Target, ribosome-binding factor A: MNLLYSKQPTQRQLVIASSIQQVVSKAFVTQEIYHPNLEDTMMVFPFVKITADLKIATIYVDCLNKDKVKGVLEILKSLTVEIRKLIANKLKLKYTPEIRFVEDTITQKQSNLLRLIDNIS

Starting minibinder: EEEEEDEEELEEIKRLIEELIKENKDPFSAIYVLITYIIRVVHYGKGKKEEIIKALKAFQYLIIILRKQGDKEQASIVTRQFRKLVKYIRRQ

Co-folded model of the target and the binder:
């Protein structure tokens, strides 16, 4: 039902969303943000959407074991303050958006490694 | 015939990992790409066993490269992700 954007996003929206995605992804892979109940969880953040006024960022989450996604989302919600602080510090934003975590059900066609690499370049 | 295609695809994955590491002093891009690939393969891939084995080999290859380059911290990060994948496979 919901598309990622109802209107074409601005370049600033895209840059900030991409920056948030990179910061959050790296923080969990490197354990800069740590929670013991995520210790055995392999997860990714394939996409970040931000509102046109830059006040709300929605972070899409997928993980290796789909049965655990709801639990993972609850843990991520409990880490919201820590994650927002990290984003503010890494991106040097004057006003850091509020963050939300939702399950990624949209990016099904990104299974080919070559396509994934093309997207990074 | 399919085995030849799988081996050729694995070699392309290895070359792309090498390019990502060569272009970045921080190999996070290669780590993230592999994690994303594995999650997509597990969820949407056909013939999951063969694809998972390719992913395991790609992780091992990345660990070898990072150790050769002296990137011990990054090699440890990839090793931790590799262990998560192995643990998942054993539970299945």
């Amino acid at each position: 039902m919901n598309l990622l954007y109802s209107k074409q996003p601005t370049q600033r929206q895209l840059v900030i969303a991409s920056s948030i995605q990179q910061v959050v992804s790296k923080a969990f892979v490197t354990q800069e943000i740590y929670h013991p109940n995520l210790e055995d969880t392999m997860m990714v953040f394939p996409f970040v959407k931000i509102t046109a006024d830059l006040k709300i960022a929605t972070i899409y989450v997928d993980c290796l074991n789909k049965d655990k996604v709801k639990g993972v989302l609850e843990i991520l919600k409990s880490l919201t303050v820590e994650i927002r602080k990290l984003i503010a510090n890494k991106l040097k934003l004057k006003y850091t958006p509020e963050i939300r975590f939702v399950e990624d059900t949209i990016t099904q066609k990104q299974s080919n490694l070559l396509r994934l690499i093309d997207n990074i370049s | 015939e399919e085995e030849e295609e799988d081996e050729e695809e694995l070699e392309e994955i290895k070359r792309l990992i090498e390019e990502l590491i060569k272009e970045n002093k921080d190999p996070f891009s290669a780590i993230y790409v592999l994690i994303t690939y594995i999650i997509r393969v597990v969820h949407y891939g056909k013939g999951k066993k063969e694809e998972i084995i390719k992913a395991l080999k790609a992780f091992q290859y990345l660990i070898i490269i990072l150790r050769k380059q002296g990137d011990k911290e990054q090699a440890s990060i990839v090793t931790r992700q590799f262990r998560k994948l192995v643990k998942y496979i054993r539970r299945q």

The binder's second helix lies across the target's Met42 to Phe45 loop, between the helix carrying Ser25 and Val29 and the C-terminal helix carrying Leu113 and Ile117. The binder's first helix also meets that C-terminal helix, while its fourth reaches target Thr30, Asp40 and Leu64. Every structure and outcome here is a computer prediction, not a measurement. Each mutant edits the best binder so far, the template, and is compared with it.

We begin with F28Y and Y88F. Binder Phe28 rests against target Ser25, Lys26 and Val29, and binder Tyr88 against Leu64 and Asn65. Where these edits are made, predicted affinity is preserved, and the template stays. Tyr28 shifts toward target Lys26 and Thr30, while Phe88 keeps the same partners, suggesting that the rings matter more than a hydroxyl.

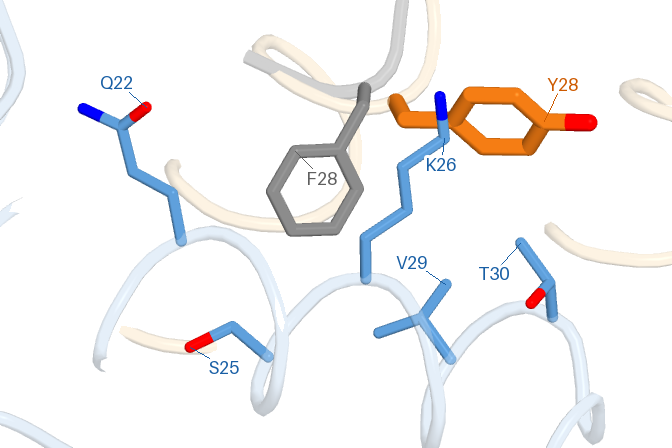
F28Y with target Gln22, Ser25, Lys26, Val29 and Thr30; in close-ups the old side chain is gray, the new one orange and the target blue. In every panel, a dashed line is a polar contact in that particular model; only those that persist from model to model count as bonds in the text.

L16V shortens a first-helix leucine that touches target Ile117. The computed outcome for engagement of the target is no change. Valine still reaches Ile117, so a smaller aliphatic group seems sufficient here.

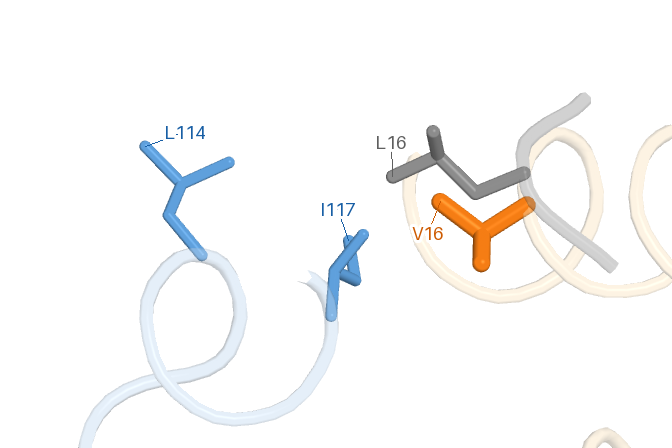
L16V with target Leu114 and Ile117.

L16F puts a ring in place of that same leucine beside target Ile117. According to the prediction, the binder is no better or worse at holding the target. Phe16 finds no lasting partner, and binder Val33 and Thr36 lose contacts with the C-terminal helix, so this patch appears forgiving.

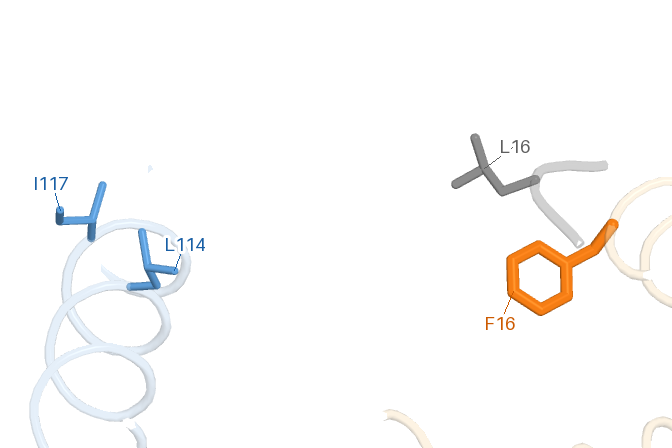
L16F with target Leu114 and Ile117.

D26N removes the charge from a binder loop aspartate that forms a salt bridge with target Lys26. The variant is predicted to bind about as well. Asn26 makes no consistent contact, so the bridge probably contributes little, as is common near solvent.

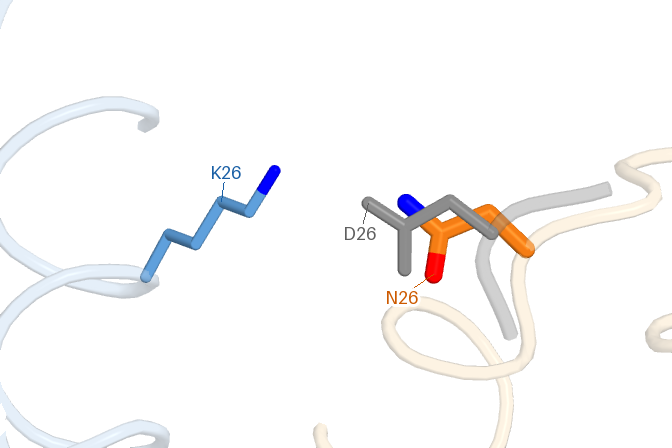
D26N with target Lys26.

Next come D26I and R40S. Binder Asp26 pairs with target Lys26, while Arg40, on the second helix, forms salt bridges with target Asp62 and Asp104 and hydrogen-bonds to Thr107. With these edits, predicted affinity drops steeply, and the mutant is discarded. No reliable bound arrangement emerges, so there are no new contacts to read. Serine may leave a gap, or isoleucine may strain the loop; the pair cannot tell us which.

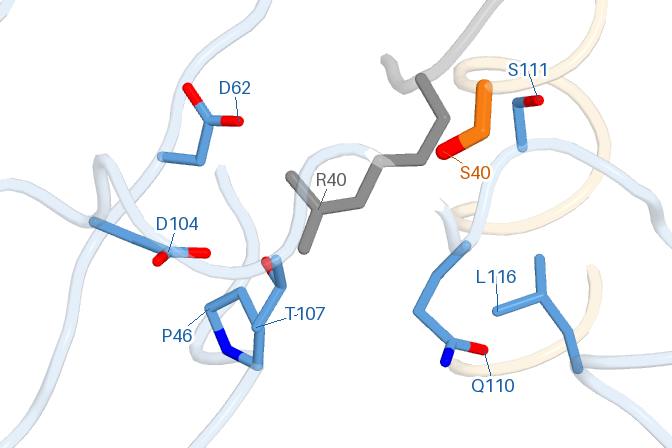
R40S, laid onto the template's pose, with target Asp62, Asp104, Thr107 and Leu116.

R40W again replaces the arginine that engages target Asp62, Asp104 and Thr107. The modelled result is no change in engagement. Trp40 gives up those polar links and leans on target Leu113. The charge is apparently dispensable, perhaps because a large nonpolar surface compensates.

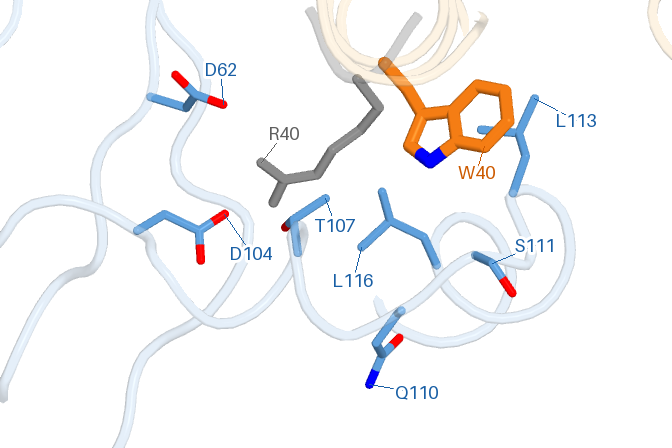
R40W with target Asp62, Asp104, Thr107 and Leu113.

K84R changes a fourth-helix lysine that lies along target Asp40, Thr41 and Met42 and hydrogen-bonds to the Thr41 backbone. The prediction has the binder holding on neither better nor worse. Arg84 keeps those contacts and adds a bond to the backbone of target Glu39, which may merely replace a bond to water.

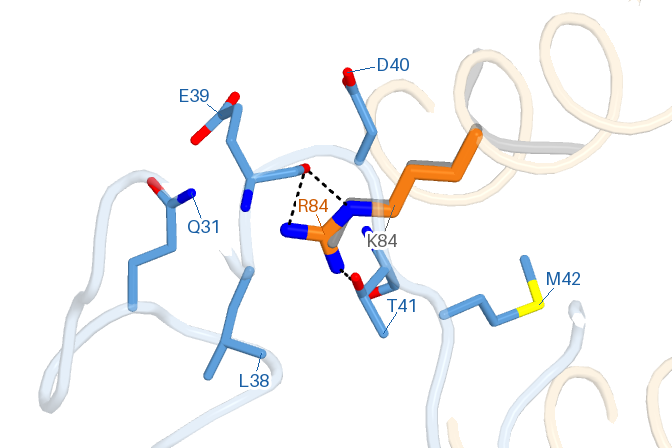
K84R with target Glu39, Asp40, Thr41 and Met42.

Y37A and R40M together remove the binder ring touching target Leu113 and the arginine's links to Asp62, Asp104 and Thr107. This variant is expected to bind worse and is dropped. Both new side chains touch target Leu116, and Met40 also meets Pro46. The binder's first helix gains contacts, but its Tyr32 and Ile35 lose target Val44. That loosening of the centre could be the cost, though neither edit is isolated.

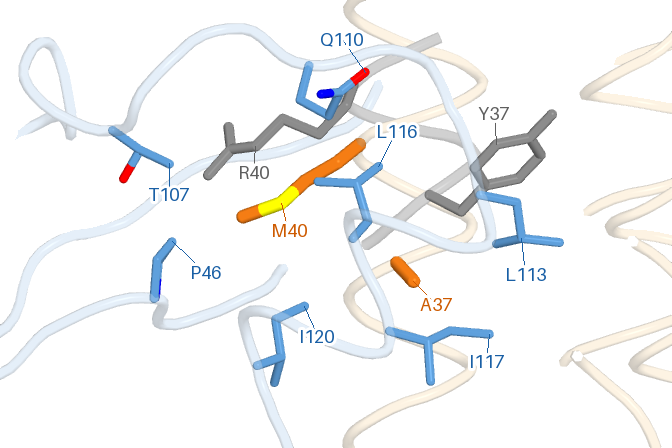
R40M and Y37A with target Pro46, Thr107, Leu113 and Leu116.

R40M is now paired with Y44N, replacing the same arginine and a binder tyrosine that rests on target Gln108. Predicted affinity holds steady. Met40 lies against target Gln110 and Ser111, and Asn44 hydrogen-bonds to the Gln110 backbone. Methionine can therefore be tolerated at 40, and its effect probably depends on its neighbours.

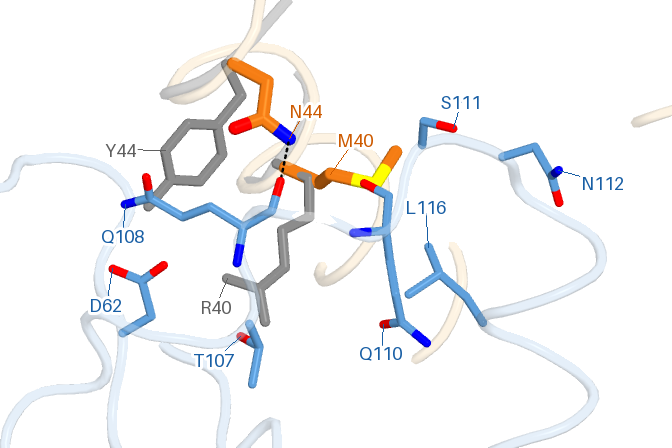
R40M and Y44N with target Asp62, Gln108, Gln110 and Ser111.

K84I puts a branched hydrocarbon in place of the lysine running along target Asp40 to Met42 and bonding to the Thr41 backbone. The computed outcome is an improvement, and this becomes the template. Ile84 loses the hydrogen bond but covers the same residues, and binder Leu85 now reaches target Leu64. Since arginine brought no gain, I read this spot beside Met42 as preferring nonpolar packing to a charged tip.

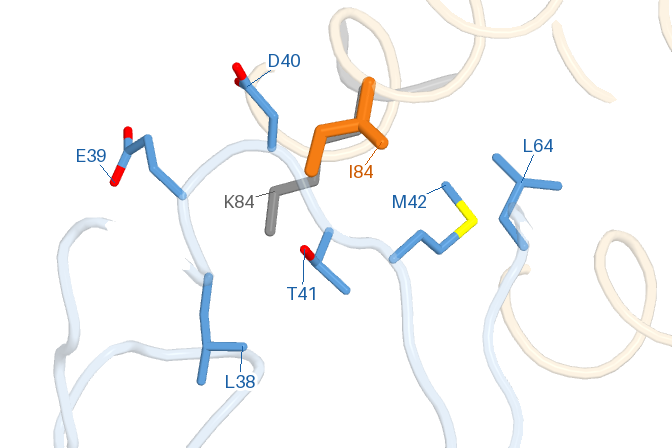
K84I with target Asp40, Thr41, Met42 and Leu64.

The next mutant combines Y32D with I84K. Binder Tyr32 lies against target Ser25 and Val44 and hydrogen-bonds to the Phe45 backbone, while Ile84 covers Asp40 to Met42. According to the prediction, the binder becomes worse at holding the target, so Tyr32 and Ile84 stay. Asp32 only grazes the surface, and Lys84 retains just its bond to the Thr41 backbone. Losing the ring plausibly hurts, but undoing the previous gain could itself explain the result.

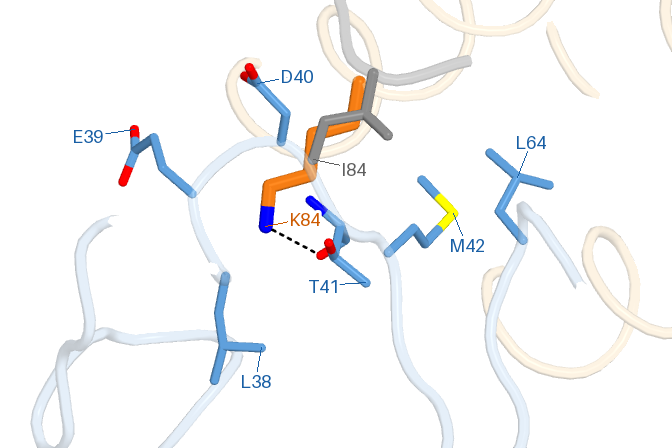
I84K with target Asp40, Thr41, Met42 and Leu64.

L16V returns alongside Y37F; the binder's leucine touches target Ile117 and its tyrosine Leu113. The variant is predicted to bind worse and is set aside. Val16 meets both target residues and Phe37 keeps Leu113, so the contacts offer no explanation. L16V was neutral on the earlier template, which casts suspicion on Y37F or the combination without settling it.

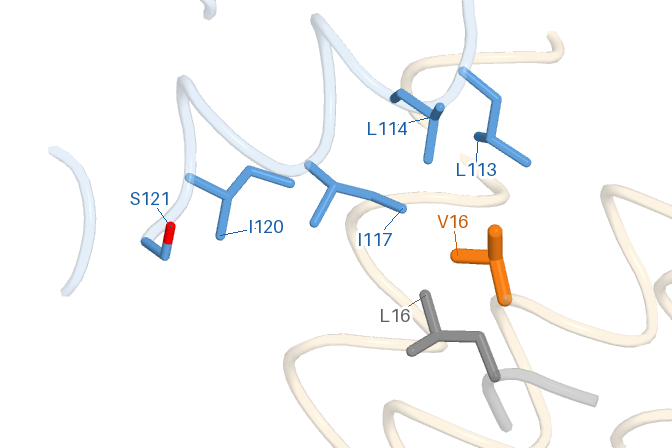
L16V with target Leu113, Leu114, Ile117 and Ile120.

I38Y enlarges a second-helix isoleucine that only brushes target Met42 and Leu64. Here predicted affinity falls sharply, and the isoleucine is kept. Tyr38 does contact Leu64, and binder Arg40 gains links to target Thr107 and Ser111, so the contacts do not account for the loss. The ring may crowd the binder's own helices.

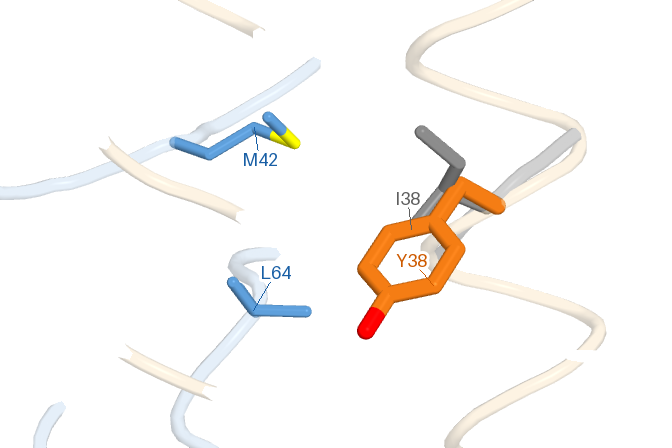
I38Y with target Met42 and Leu64.

I35M changes a second-helix isoleucine sitting on target Met42 and Val44. The modelled effect on engagement is an improvement, and Met35 joins the template. It keeps both partners and extends to target Val29, while binder Phe28 moves from Ser25 and Val29 toward Thr30. A longer, flexible side chain probably fits better into the hydrophobic space between the target's loop and helix.

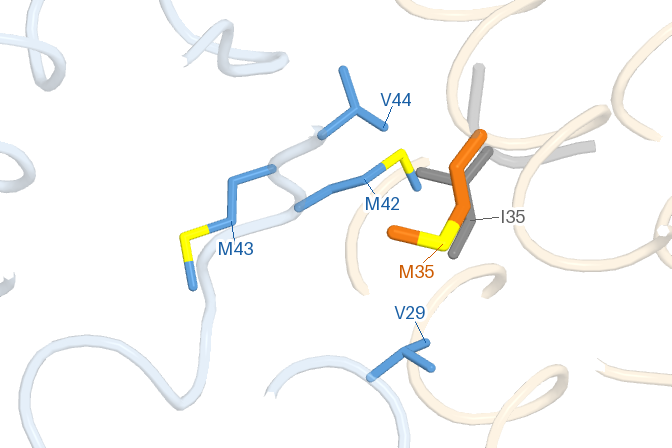
I35M with target Val29, Met42, Met43 and Val44.

F59V shrinks a third-helix phenylalanine that now has only glancing contact with target Met42. The prediction makes this binder far worse at holding the target, and Phe59 stays. Val59 has no steady partner on the target. So small a lost contact hardly explains so large a drop; more likely the ring supports the binder's core behind the binding helix.

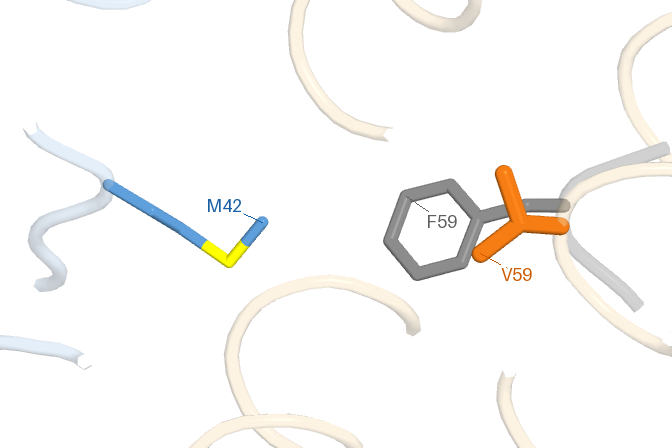
F59V with target Met42.

Y37A is now combined with I77L. In this template binder Tyr37 touches target Asn112 and Leu113, and Ile77, on the fourth helix, touches Val29 and Thr30. The variant is predicted to bind better, and both edits are carried forward. Leu77 keeps the same partners, Ala37 meets target Leu116 and Ile117, and binder Glu9 and Ile13 gain Leu114, with Glu9 also hydrogen-bonding to Asn112. Removing the ring may let the C-terminal helix settle closer. Yet similar contacts arose when Y37A accompanied R40M and the prediction worsened, so context matters and neither edit alone earns the credit.

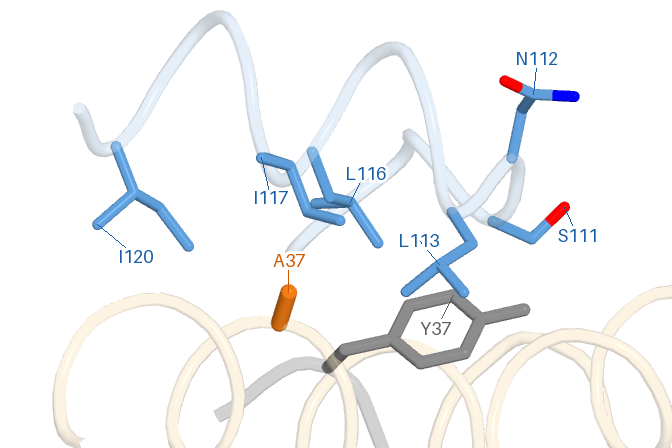
Y37A with target Asn112, Leu113, Leu116 and Ile117.

L77M replaces the binder leucine lying against target Val29 and Thr30. Predicted affinity is unchanged, and the template keeps Leu77. Methionine touches the same residues, suggesting that either nonpolar chain can cover this patch.

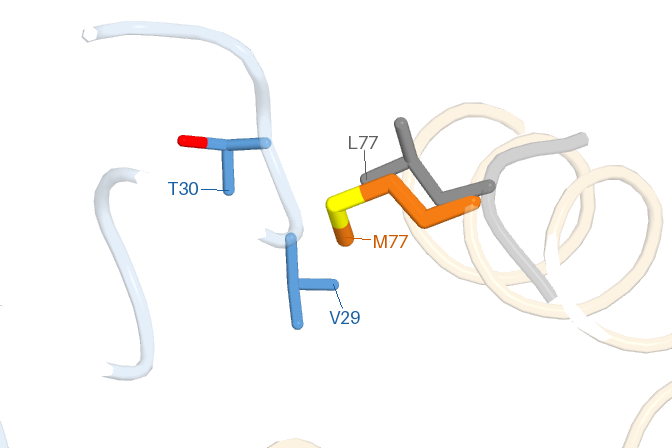
L77M with target Val29 and Thr30.

The best design carries I35M, Y37A, I77L and K84I. It is predicted to bind far better than the start, with a confidently modelled interface.

Final binder: EEEEEDEEELEEIKRLIEELIKENKDPFSAIYVLMTAIIRVVHYGKGKKEEIIKALKAFQYLIIILRKQGDKEQASLVTRQFRILVKYIRRQ

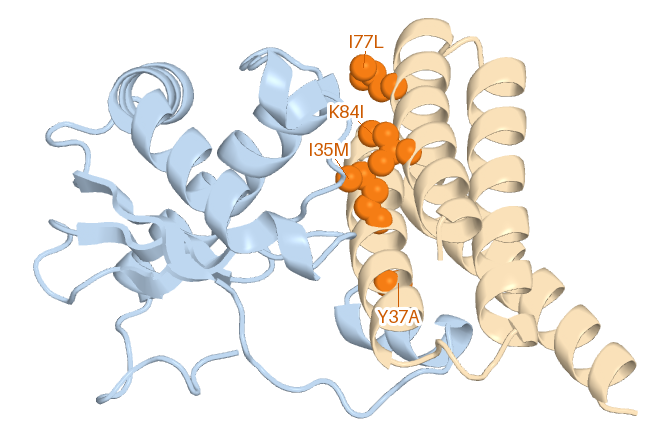
The final complex, target pale blue and binder pale orange, with side chains that differ from the start as orange spheres.

For this target, the predictions favor nonpolar coverage of Val29, Met42, Val44 and Leu64. The clearest gains come from methionine at binder position 35, reaching between target Val29 and Val44, and isoleucine at 84, beside Met42. Binder Ile39 lies on the same central loop, and Tyr32 adds a ring and a backbone hydrogen bond, though neither was tested alone. Leucine or methionine suits 77. Against the target's C-terminal helix, alanine at 37 is favored in the company of Leu77 and with Arg40 retained.

Salt bridges appear less decisive: binder position 26 accepts asparagine, and 40 accepts tryptophan or, alongside Asn44, methionine. The predictions argue against a long charged residue at 84, a bulky ring at 38 and a small residue at 59, and against the pairs D26I with R40S, Y37A with R40M, and L16V with Y37F. Positions 38 and 59 make only light contact with the target yet give some of the largest predicted losses, so the packing behind the binding face deserves as much care as the face itself.